# Side-chain replacements in a nanobody designed against a Bacillus group-specific protein

The starting design was a nanobody (VHH) placed against a strand-rich surface of its target, a group-specific protein from Bacillus, possibly represented here by a single domain.

Target sequence: MNKLGIKLFLEKAKLGANIVICYLEQNESERVSGEIVELDEKSITVKCHLFGTVFSNVEVPFKNIWSHSLEG

Starting design: QVQLQESGGGLVQAGGSLRLSCATSTHLDDSWFVAWFRQAPGKEREFVAVLIFDGGITDYANSVKNRFTISRDNAKNTVYLQMNSLKPEDTAVYYCAAASFDNPRLKSLRHLNWGQGTQVTVSS

In silico complex, binder last:
């Protein structure tokens, strides 16, 4: 995302909202889905489900995001 | 790279017991978890049990609760799955898997360190 995209995203984003993010990681397209648990000016952290009752927190830099599904 | 090796599988009669072992190639600190999965022929791999090292927290699939117990021996770098009251529907290849919660790439099952599996066959 560019600087304008980040600004618009941060105006809509809130902790606890569900999101799907598509991003680049080591030149591969990746996807993560879950609850927003941290936000700052550079990155978003998403709590995603692995299996059973186990979750992982995934930090994604905004510069690597090329699509997201934020609603709300 | 952490390597995992399962052992202890075999053929057992229904109602019997087995203990599976998952040996790790190095010591795993409290940031890690080890889990067991199983895959029956023609079915998808399914969660069985997990041990989260920080706090010794365990969880189990409903189908194995009160019959299976996951435990760890820190001195031997080994996690165990004690399987009691075995049923024919427990027949599967059992896999151990591990990861650290500190791994920034940990977002799906493909990012776990997987063992090669051990066959468990429960006969009637």
């Amino acid at each position: 995302m560019n600087k304008l995209g980040i600004k618009l995203f941060l105006e809509k984003a809130k902790l606890g909202a569900n999101i799907v993010i598509c991003y680049l990681e080591q030149n591969e397209s990746e996807r993560v889905s879950g609850e927003i648990v941290e936000l700052d000016e550079k990155s978003i952290t998403v709590k995603c489900h692995l299996f059973g009752t186990v979750f992982s927190n995934v930090e994604v830099p905004f510069k690597n995001i090329w699509s997201h599904s934020l609603e709300g | 790279q952490v390597q995992l090796q399962e052992s202890g599988g075999g053929l057992v009669q229904a109602g019997g017991s087995l203990r599976l072992s998952c040996a790790t190639s190095t010591h795993l600190d409290d940031s890690w978890f080890v889990a067991w999965f199983r895959q029956a022929p023609g079915k998808e791999r399914e969660f069985v049990a997990v041990l989260i090292f920080d706090g010794g927290i365990t969880d189990y699939a409903n189908s194995v609760k009160n019959r299976f117990t996951i435990s760890r021996d820190n001195a031997k770098n080994t996690v165990y799955l004690q399987m009691n009251s075995l049923k024919p529907e427990d027949t599967a290849v059992y896999y151990c898997a591990a990861a650290s919660f500190d791994n920034p790439r940990l977002k799906s099952l493909r990012h776990l360190n997987w063992g090669q599996g051990t066959q468990v066959t429960v006969s009637s």

Residues are numbered sequentially along each chain, not by an antibody scheme. Binder Phe33 and Ala35 (CDR1), Phe37 and Phe47 (framework), Val50 (CDR2) and Leu109 (CDR3) surrounded target Phe51. Binder Asp59 hydrogen-bonded to target Thr53, and binder Leu106 lay against target Leu50 and Ser56, with a backbone hydrogen bond to the latter. Basic CDR3 residues faced target Glu25 and Glu30.

All structures and binding changes described here were computed, not measured. Each design was compared with the parent sequence, meaning the best design up to that point.

## 1. Asp54→Arg

Binder Asp54, in CDR2, had no persistent contact with the target. With Asp54→Arg, the model suggested, the binder might well bind just as before. Arginine also found no partner, which probably explained why reversing the charge mattered so little. The parent sequence was kept.

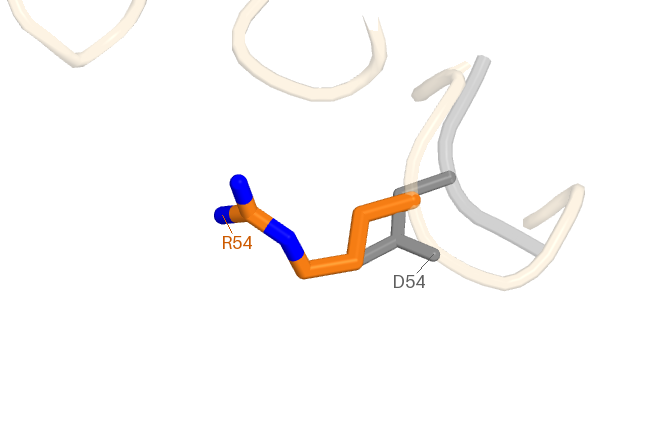
Asp54→Arg, with the old side chain gray and the new one orange; target residues, blue in close-ups, are too distant to appear. In every panel, a dashed line is a polar contact in that particular model; only those that persist from model to model count as bonds in the text.

## 2. Asp102→Asn

Binder Asp102, in CDR3, likewise made no stable contact. Should it become asparagine, recognition of the target was predicted to continue essentially unaltered. The neutral amide also stayed clear of the target, and the replacement was not retained.

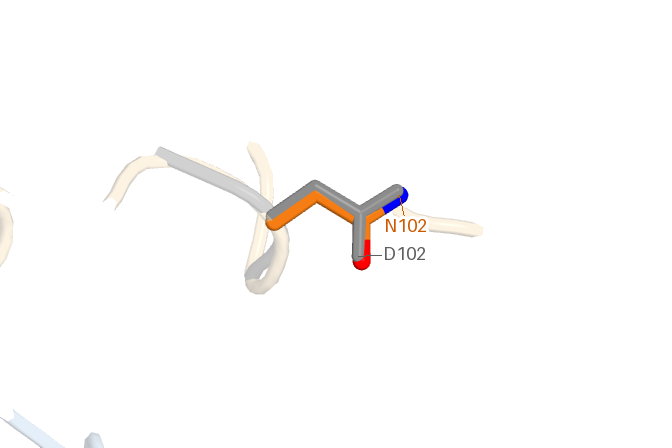
Asp102→Asn, with no target residue near enough to be drawn.

## 3. Arg110→Lys

Binder Arg110, in CDR3, formed a salt bridge with target Glu30. The computed effect of Arg110→Lys on binding was neutral. Lysine only grazed Glu30 but preserved the positive charge nearby, which may have sufficed. The parent sequence was unchanged.

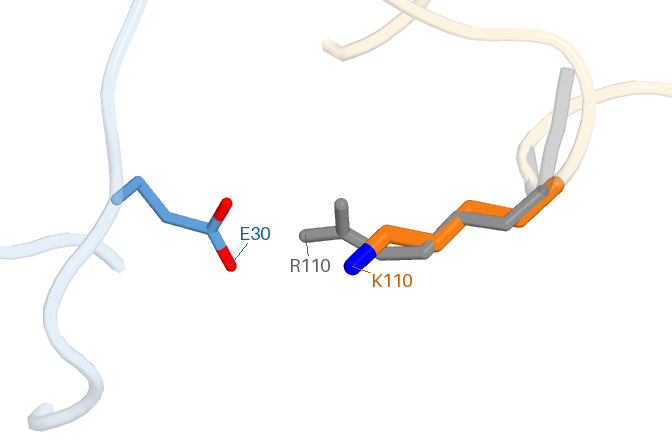
Arg110→Lys beside target Glu30.

## 4. Phe101→Leu

Binder Phe101, in CDR3, rested against target Val54. Once Phe101→Leu was introduced, the binder was predicted to bind more tightly. Leucine made only light contact with target Val54 and Phe55, but a backbone-to-backbone hydrogen bond appeared between binder Pro104 and target Glu59. The smaller side chain may have let CDR3 settle against the target strand. This design became the parent sequence.

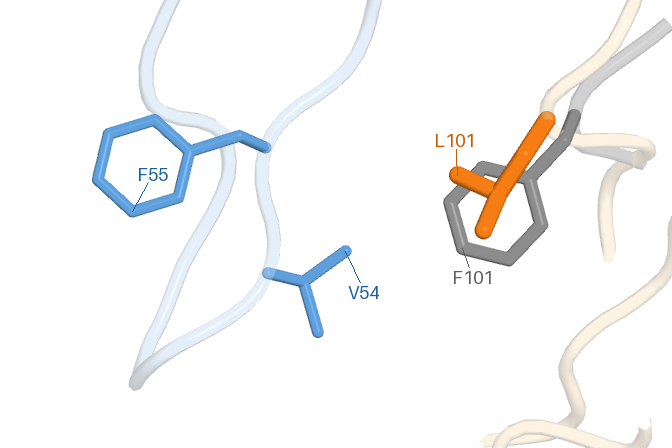
Phe101→Leu with target Val54 and Phe55.

## 5. Asp59→Phe

Binder Asp59, in CDR2, hydrogen-bonded to Thr53 in a target loop. With Asp59→Phe, the binder was expected to bind far less avidly. No reliable pose emerged, so new contacts could not be assigned. Phenylalanine cannot replace the carboxylate's hydrogen bond, and its ring may have crowded the loop. The replacement was discarded.

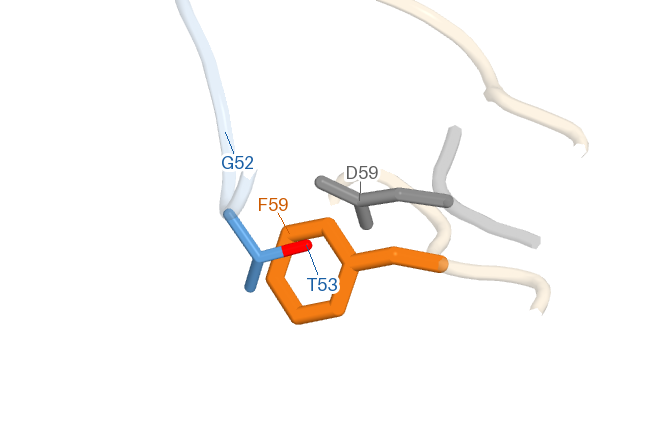
Asp59→Phe with target Gly52 and Thr53.

## 6. Arg110→Lys with Leu101 present

Binder Arg110 still paired with target Glu30 in the current parent sequence. Should lysine replace it in this background, recognition was predicted to remain about the same. This time Lys110 kept the salt bridge, and binder Lys107 also paired with Glu30. Either basic side chain apparently suited the site, and Arg110 was retained.

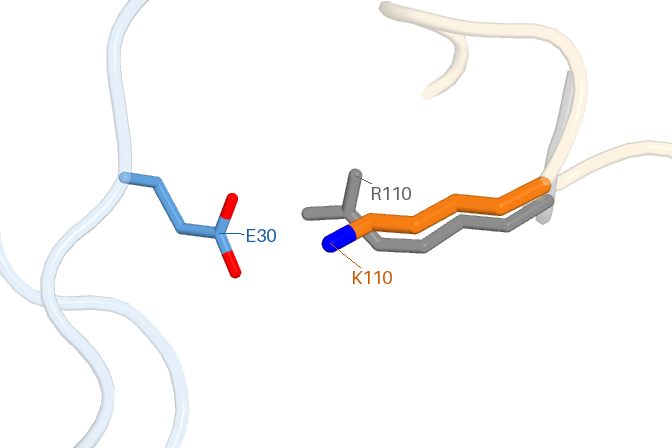
Arg110→Lys in the Leu101 background, beside target Glu30.

## 7. Arg110→Asn

This replacement removed the positive charge through which binder Arg110 engaged target Glu30. Its modelled effect on binding was neutral. Asparagine made no lasting contact, but binder Lys107 left target Tyr23 and formed a salt bridge with Glu30, plausibly compensating for the loss. The parent sequence stood.

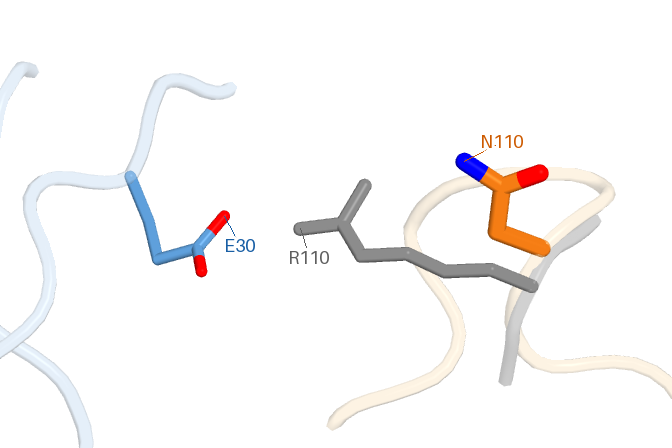
Arg110→Asn beside target Glu30.

## 8. Ala35→Leu

Binder Ala35, in CDR1, lay against target Phe51. Once leucine took its place, predicted binding became much looser. The complex could not be modelled with confidence. The alanine methyl group probably left room for the Phe51 ring that a larger side chain would occupy. Ala35 was kept.

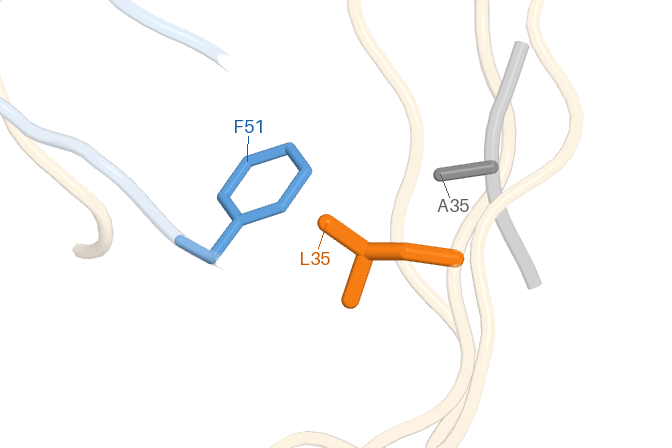
Ala35→Leu with target Phe51.

## 9. Leu101→Ile

Binder Leu101 lightly brushed target Val54 and Phe55. With Leu101→Ile, the binder was expected to bind far less avidly. The model gave no dependable pose, so contacts offered no explanation. Unlike leucine and phenylalanine, isoleucine branches at the β-carbon, which may have disturbed the CDR3 conformation. Leu101 remained.

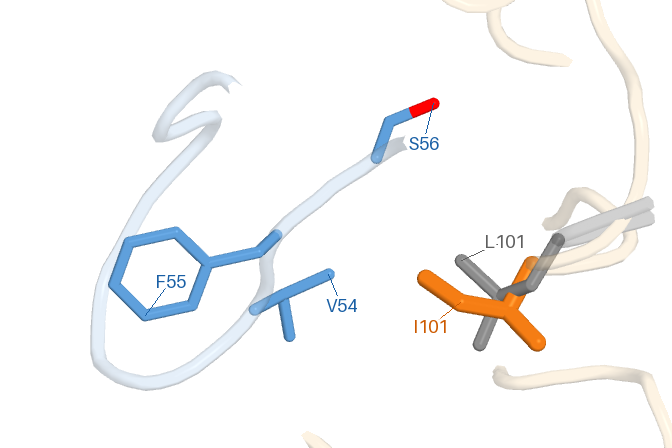
Leu101→Ile with target Val54, Phe55 and Ser56.

## 10. Lys107→His

Binder Lys107, in CDR3, lay against target Tyr23, Glu30 and Val58 and formed a salt bridge with Glu25. Should it become histidine, recognition was predicted to improve. Histidine gave up the salt bridge but hydrogen-bonded to Tyr23 and contacted Glu30, Val32 and Val58. A compact polar ring seemed to suit this mixture of polar and aliphatic groups. The design became the parent sequence.

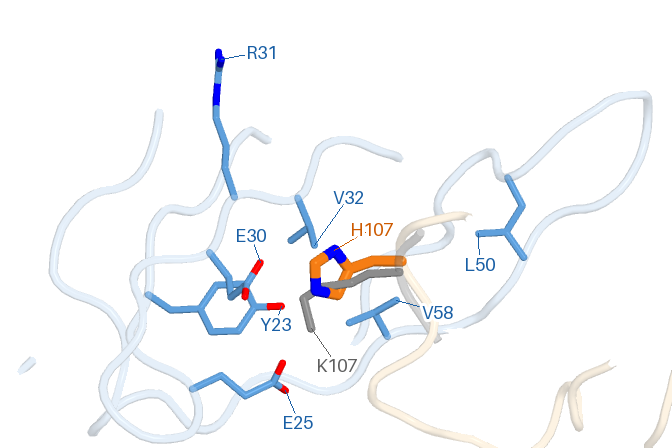
Lys107→His among target Tyr23, Glu25, Glu30, Val32 and Val58.

## 11. Asp59→Tyr

Binder Asp59 both touched and hydrogen-bonded to target Thr53. The predicted effect of Asp59→Tyr was strongly detrimental. Tyrosine still touched Thr53 but without the hydrogen bond, and binder Phe47 lost contact with target Gly52. As with phenylalanine, an aromatic ring appeared to be a poor substitute for a short polar group at this loop. The replacement was rejected.

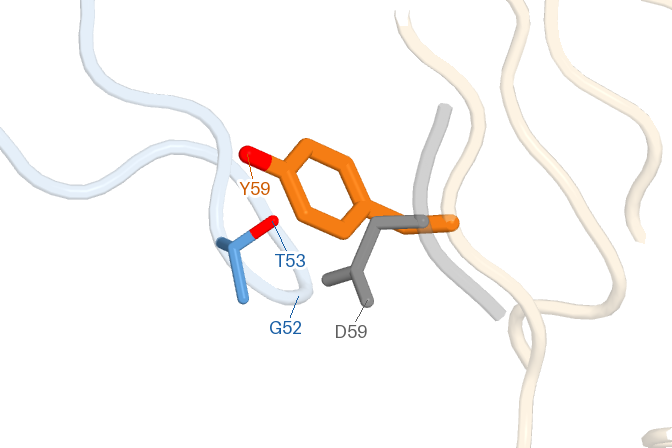
Asp59→Tyr with target Gly52 and Thr53.

## 12. Arg110→His

Binder Arg110 maintained its salt bridge to target Glu30, now alongside His107. Once Arg110→His was introduced, the binder was predicted to bind more loosely. Histidine, shorter and mostly uncharged, made no sustained contact. Asparagine had been tolerated while Lys107 could pair with Glu30, so the absence of that lysine may explain the difference. Arg110 was retained.

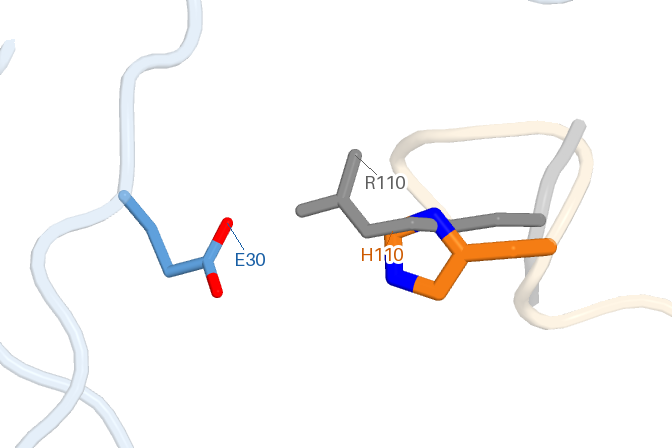
Arg110→His beside target Glu30.

## 13. Arg105→Phe

Binder Arg105, in CDR3, lay along target Glu25 and formed a salt bridge with it. With Arg105→Phe, the model suggested, the binder might well bind less avidly. Phenylalanine scarcely reached Glu25, and a nonpolar ring probably could not make up for the lost charge pair. The parent sequence was kept.

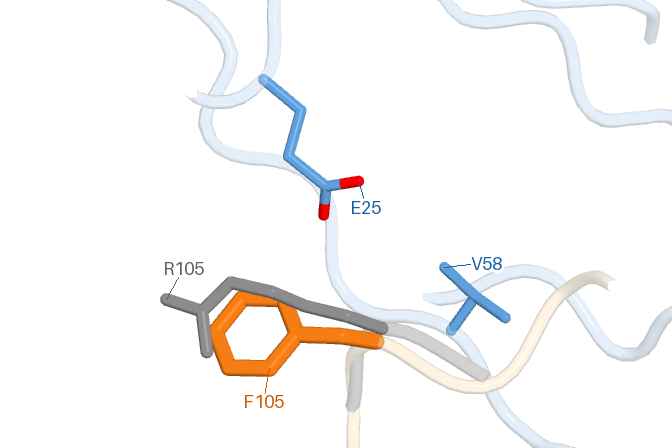
Arg105→Phe with target Glu25 and Val58.

## 14. His107→Tyr

Binder His107 hydrogen-bonded to target Tyr23 and contacted Glu30, Val32 and Val58. Should it become tyrosine, recognition was predicted to deteriorate sharply. Tyrosine kept the nonbonded contacts, reached target Cys48 and hydrogen-bonded to Glu30 instead of Tyr23. These contacts did not readily explain the loss, although the larger ring may have strained a site that accepted flexible lysine and compact histidine. His107 remained.

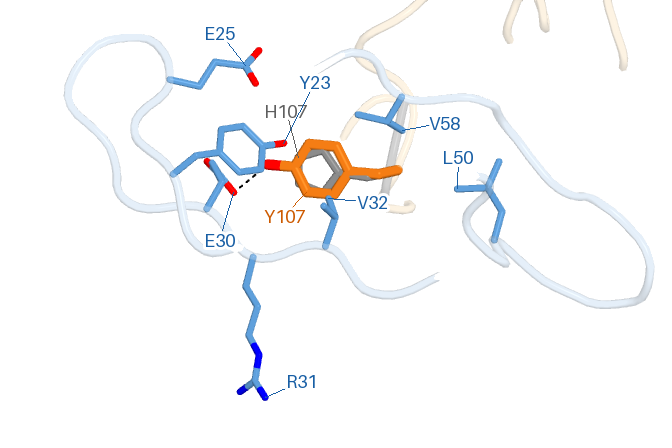
His107→Tyr among target Tyr23, Glu30, Val32 and Val58.

## 15. Trp32→Tyr

Binder Trp32, in CDR1, had no consistent contact with the target. The computed effect of Trp32→Tyr was neutral. Tyrosine also stayed out of the interface, so ring size presumably mattered little here. The replacement was not carried forward.

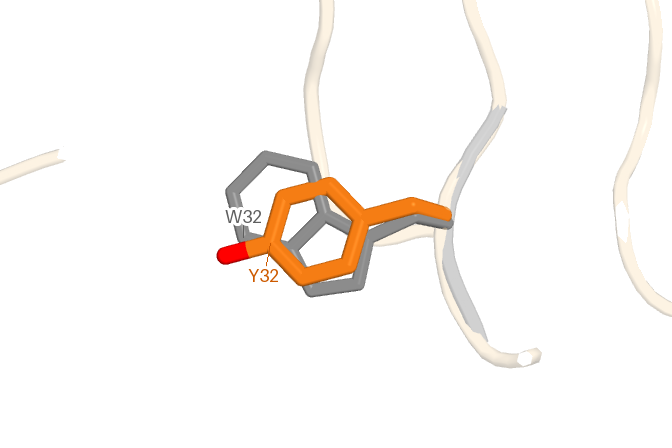
Trp32→Tyr, with no target residue near enough to be drawn.

## 16. Leu109→Phe

Binder Leu109, in CDR3, formed part of the enclosure around target Phe51. Once it became phenylalanine, predicted binding was looser. The new ring still touched Phe51, so no lost contact accounted for the decline; a larger, more rigid side chain may simply have fitted less well. Leu109 was kept.

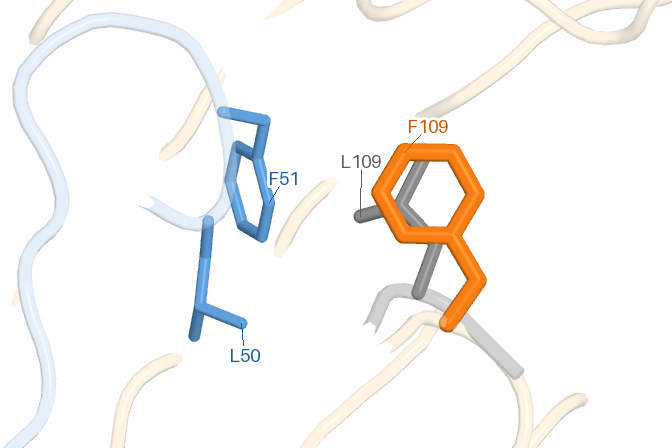
Leu109→Phe with target Leu50 and Phe51.

## 17. His111→Lys

Binder His111, in CDR3, made no regular contact with the target. With His111→Lys, the model suggested, the binder might well bind more avidly. Lysine formed a salt bridge with target Glu25, the partner that position 107 had earlier given up. Binder His107 lost its hydrogen bond to target Tyr23 and its contact with Val32, and binder Phe33 no longer touched target Leu50, but the new charge pair apparently outweighed these losses. The design became the parent sequence.

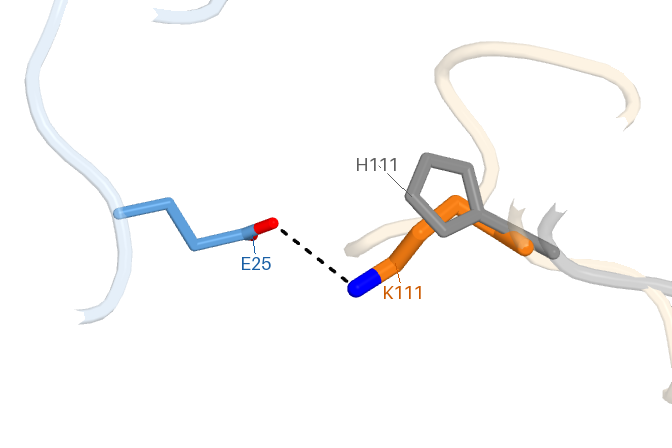
His111→Lys beside target Glu25.

## 18. Ser108→Pro

Binder Ser108, in CDR3, made marginal contact with target Leu50. Should it become proline, recognition was predicted to deteriorate greatly. Proline lay against target Leu50 and Ser56, but the pose shifted. Binder Leu106 left both residues for target Glu25 and lost its backbone hydrogen bond to Ser56. Binder Arg105 gained a backbone hydrogen bond to target Tyr23 and a contact with Pro61. Proline's constrained backbone probably reshaped the loop and displaced Leu106. The replacement was discarded.

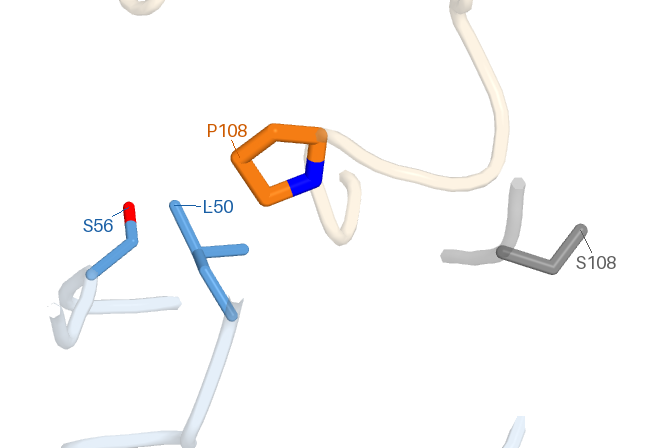
Ser108→Pro with target Leu50 and Ser56, the old binder superposed on the new pose.

## 19. Ala35→Tyr

Binder Ala35 still lined the site occupied by target Phe51. The predicted effect of Ala35→Tyr was severely detrimental. As with leucine, no credible pose was obtained, supporting the inference that a large side chain here took space needed by Phe51. The parent sequence was retained.

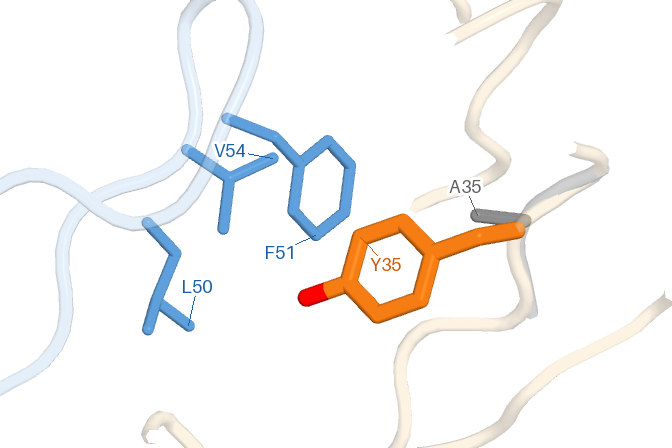
Ala35→Tyr superposed on the earlier design's pose, with target Leu50, Phe51 and Val54.

## Final design and interface preferences

The best design was that of section 17, carrying Phe101→Leu, Lys107→His and His111→Lys. It was predicted to bind far better than the starting design, with a confidently modelled interface in which binder His107 now hydrogen-bonded to target Glu25.

Final sequence: QVQLQESGGGLVQAGGSLRLSCATSTHLDDSWFVAWFRQAPGKEREFVAVLIFDGGITDYANSVKNRFTISRDNAKNTVYLQMNSLKPEDTAVYYCAAASLDNPRLHSLRKLNWGQGTQVTVSS

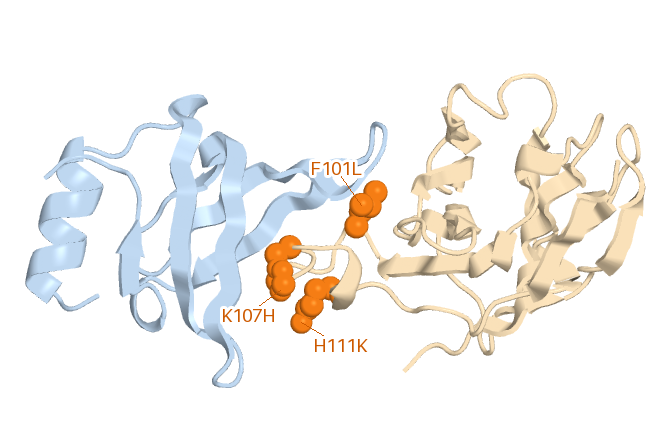
The final complex, with the target pale blue, the binder pale orange and side chains that differ from the start as orange spheres.

The predictions favored a hydrophobic enclosure for target Phe51, built from binder Phe33, Ala35, Phe37, Phe47, Val50 and Leu109, with position 35 kept small and leucine preferred to phenylalanine at 109. At neighboring target Thr53, they favored the short hydrogen-bonding side chain of binder Asp59 over aromatic rings.

Target Glu25 and Glu30 were best met by long basic side chains at binder positions 105, 110 and 111. Loss of the charge at 110 was tolerated only in a design where Lys107 could stand in. Position 107 itself did best with the compact polar ring of histidine, and poorly with tyrosine. The tested replacements at noncontacting binder positions 32, 54 and 102 made little difference.

Finally, the predictions favored a CDR3 shape that preserved the backbone hydrogen bonds from binder Pro104 to target Glu59 and from binder Leu106 to target Ser56. That meant choosing leucine at binder position 101 and avoiding isoleucine there and proline at 108.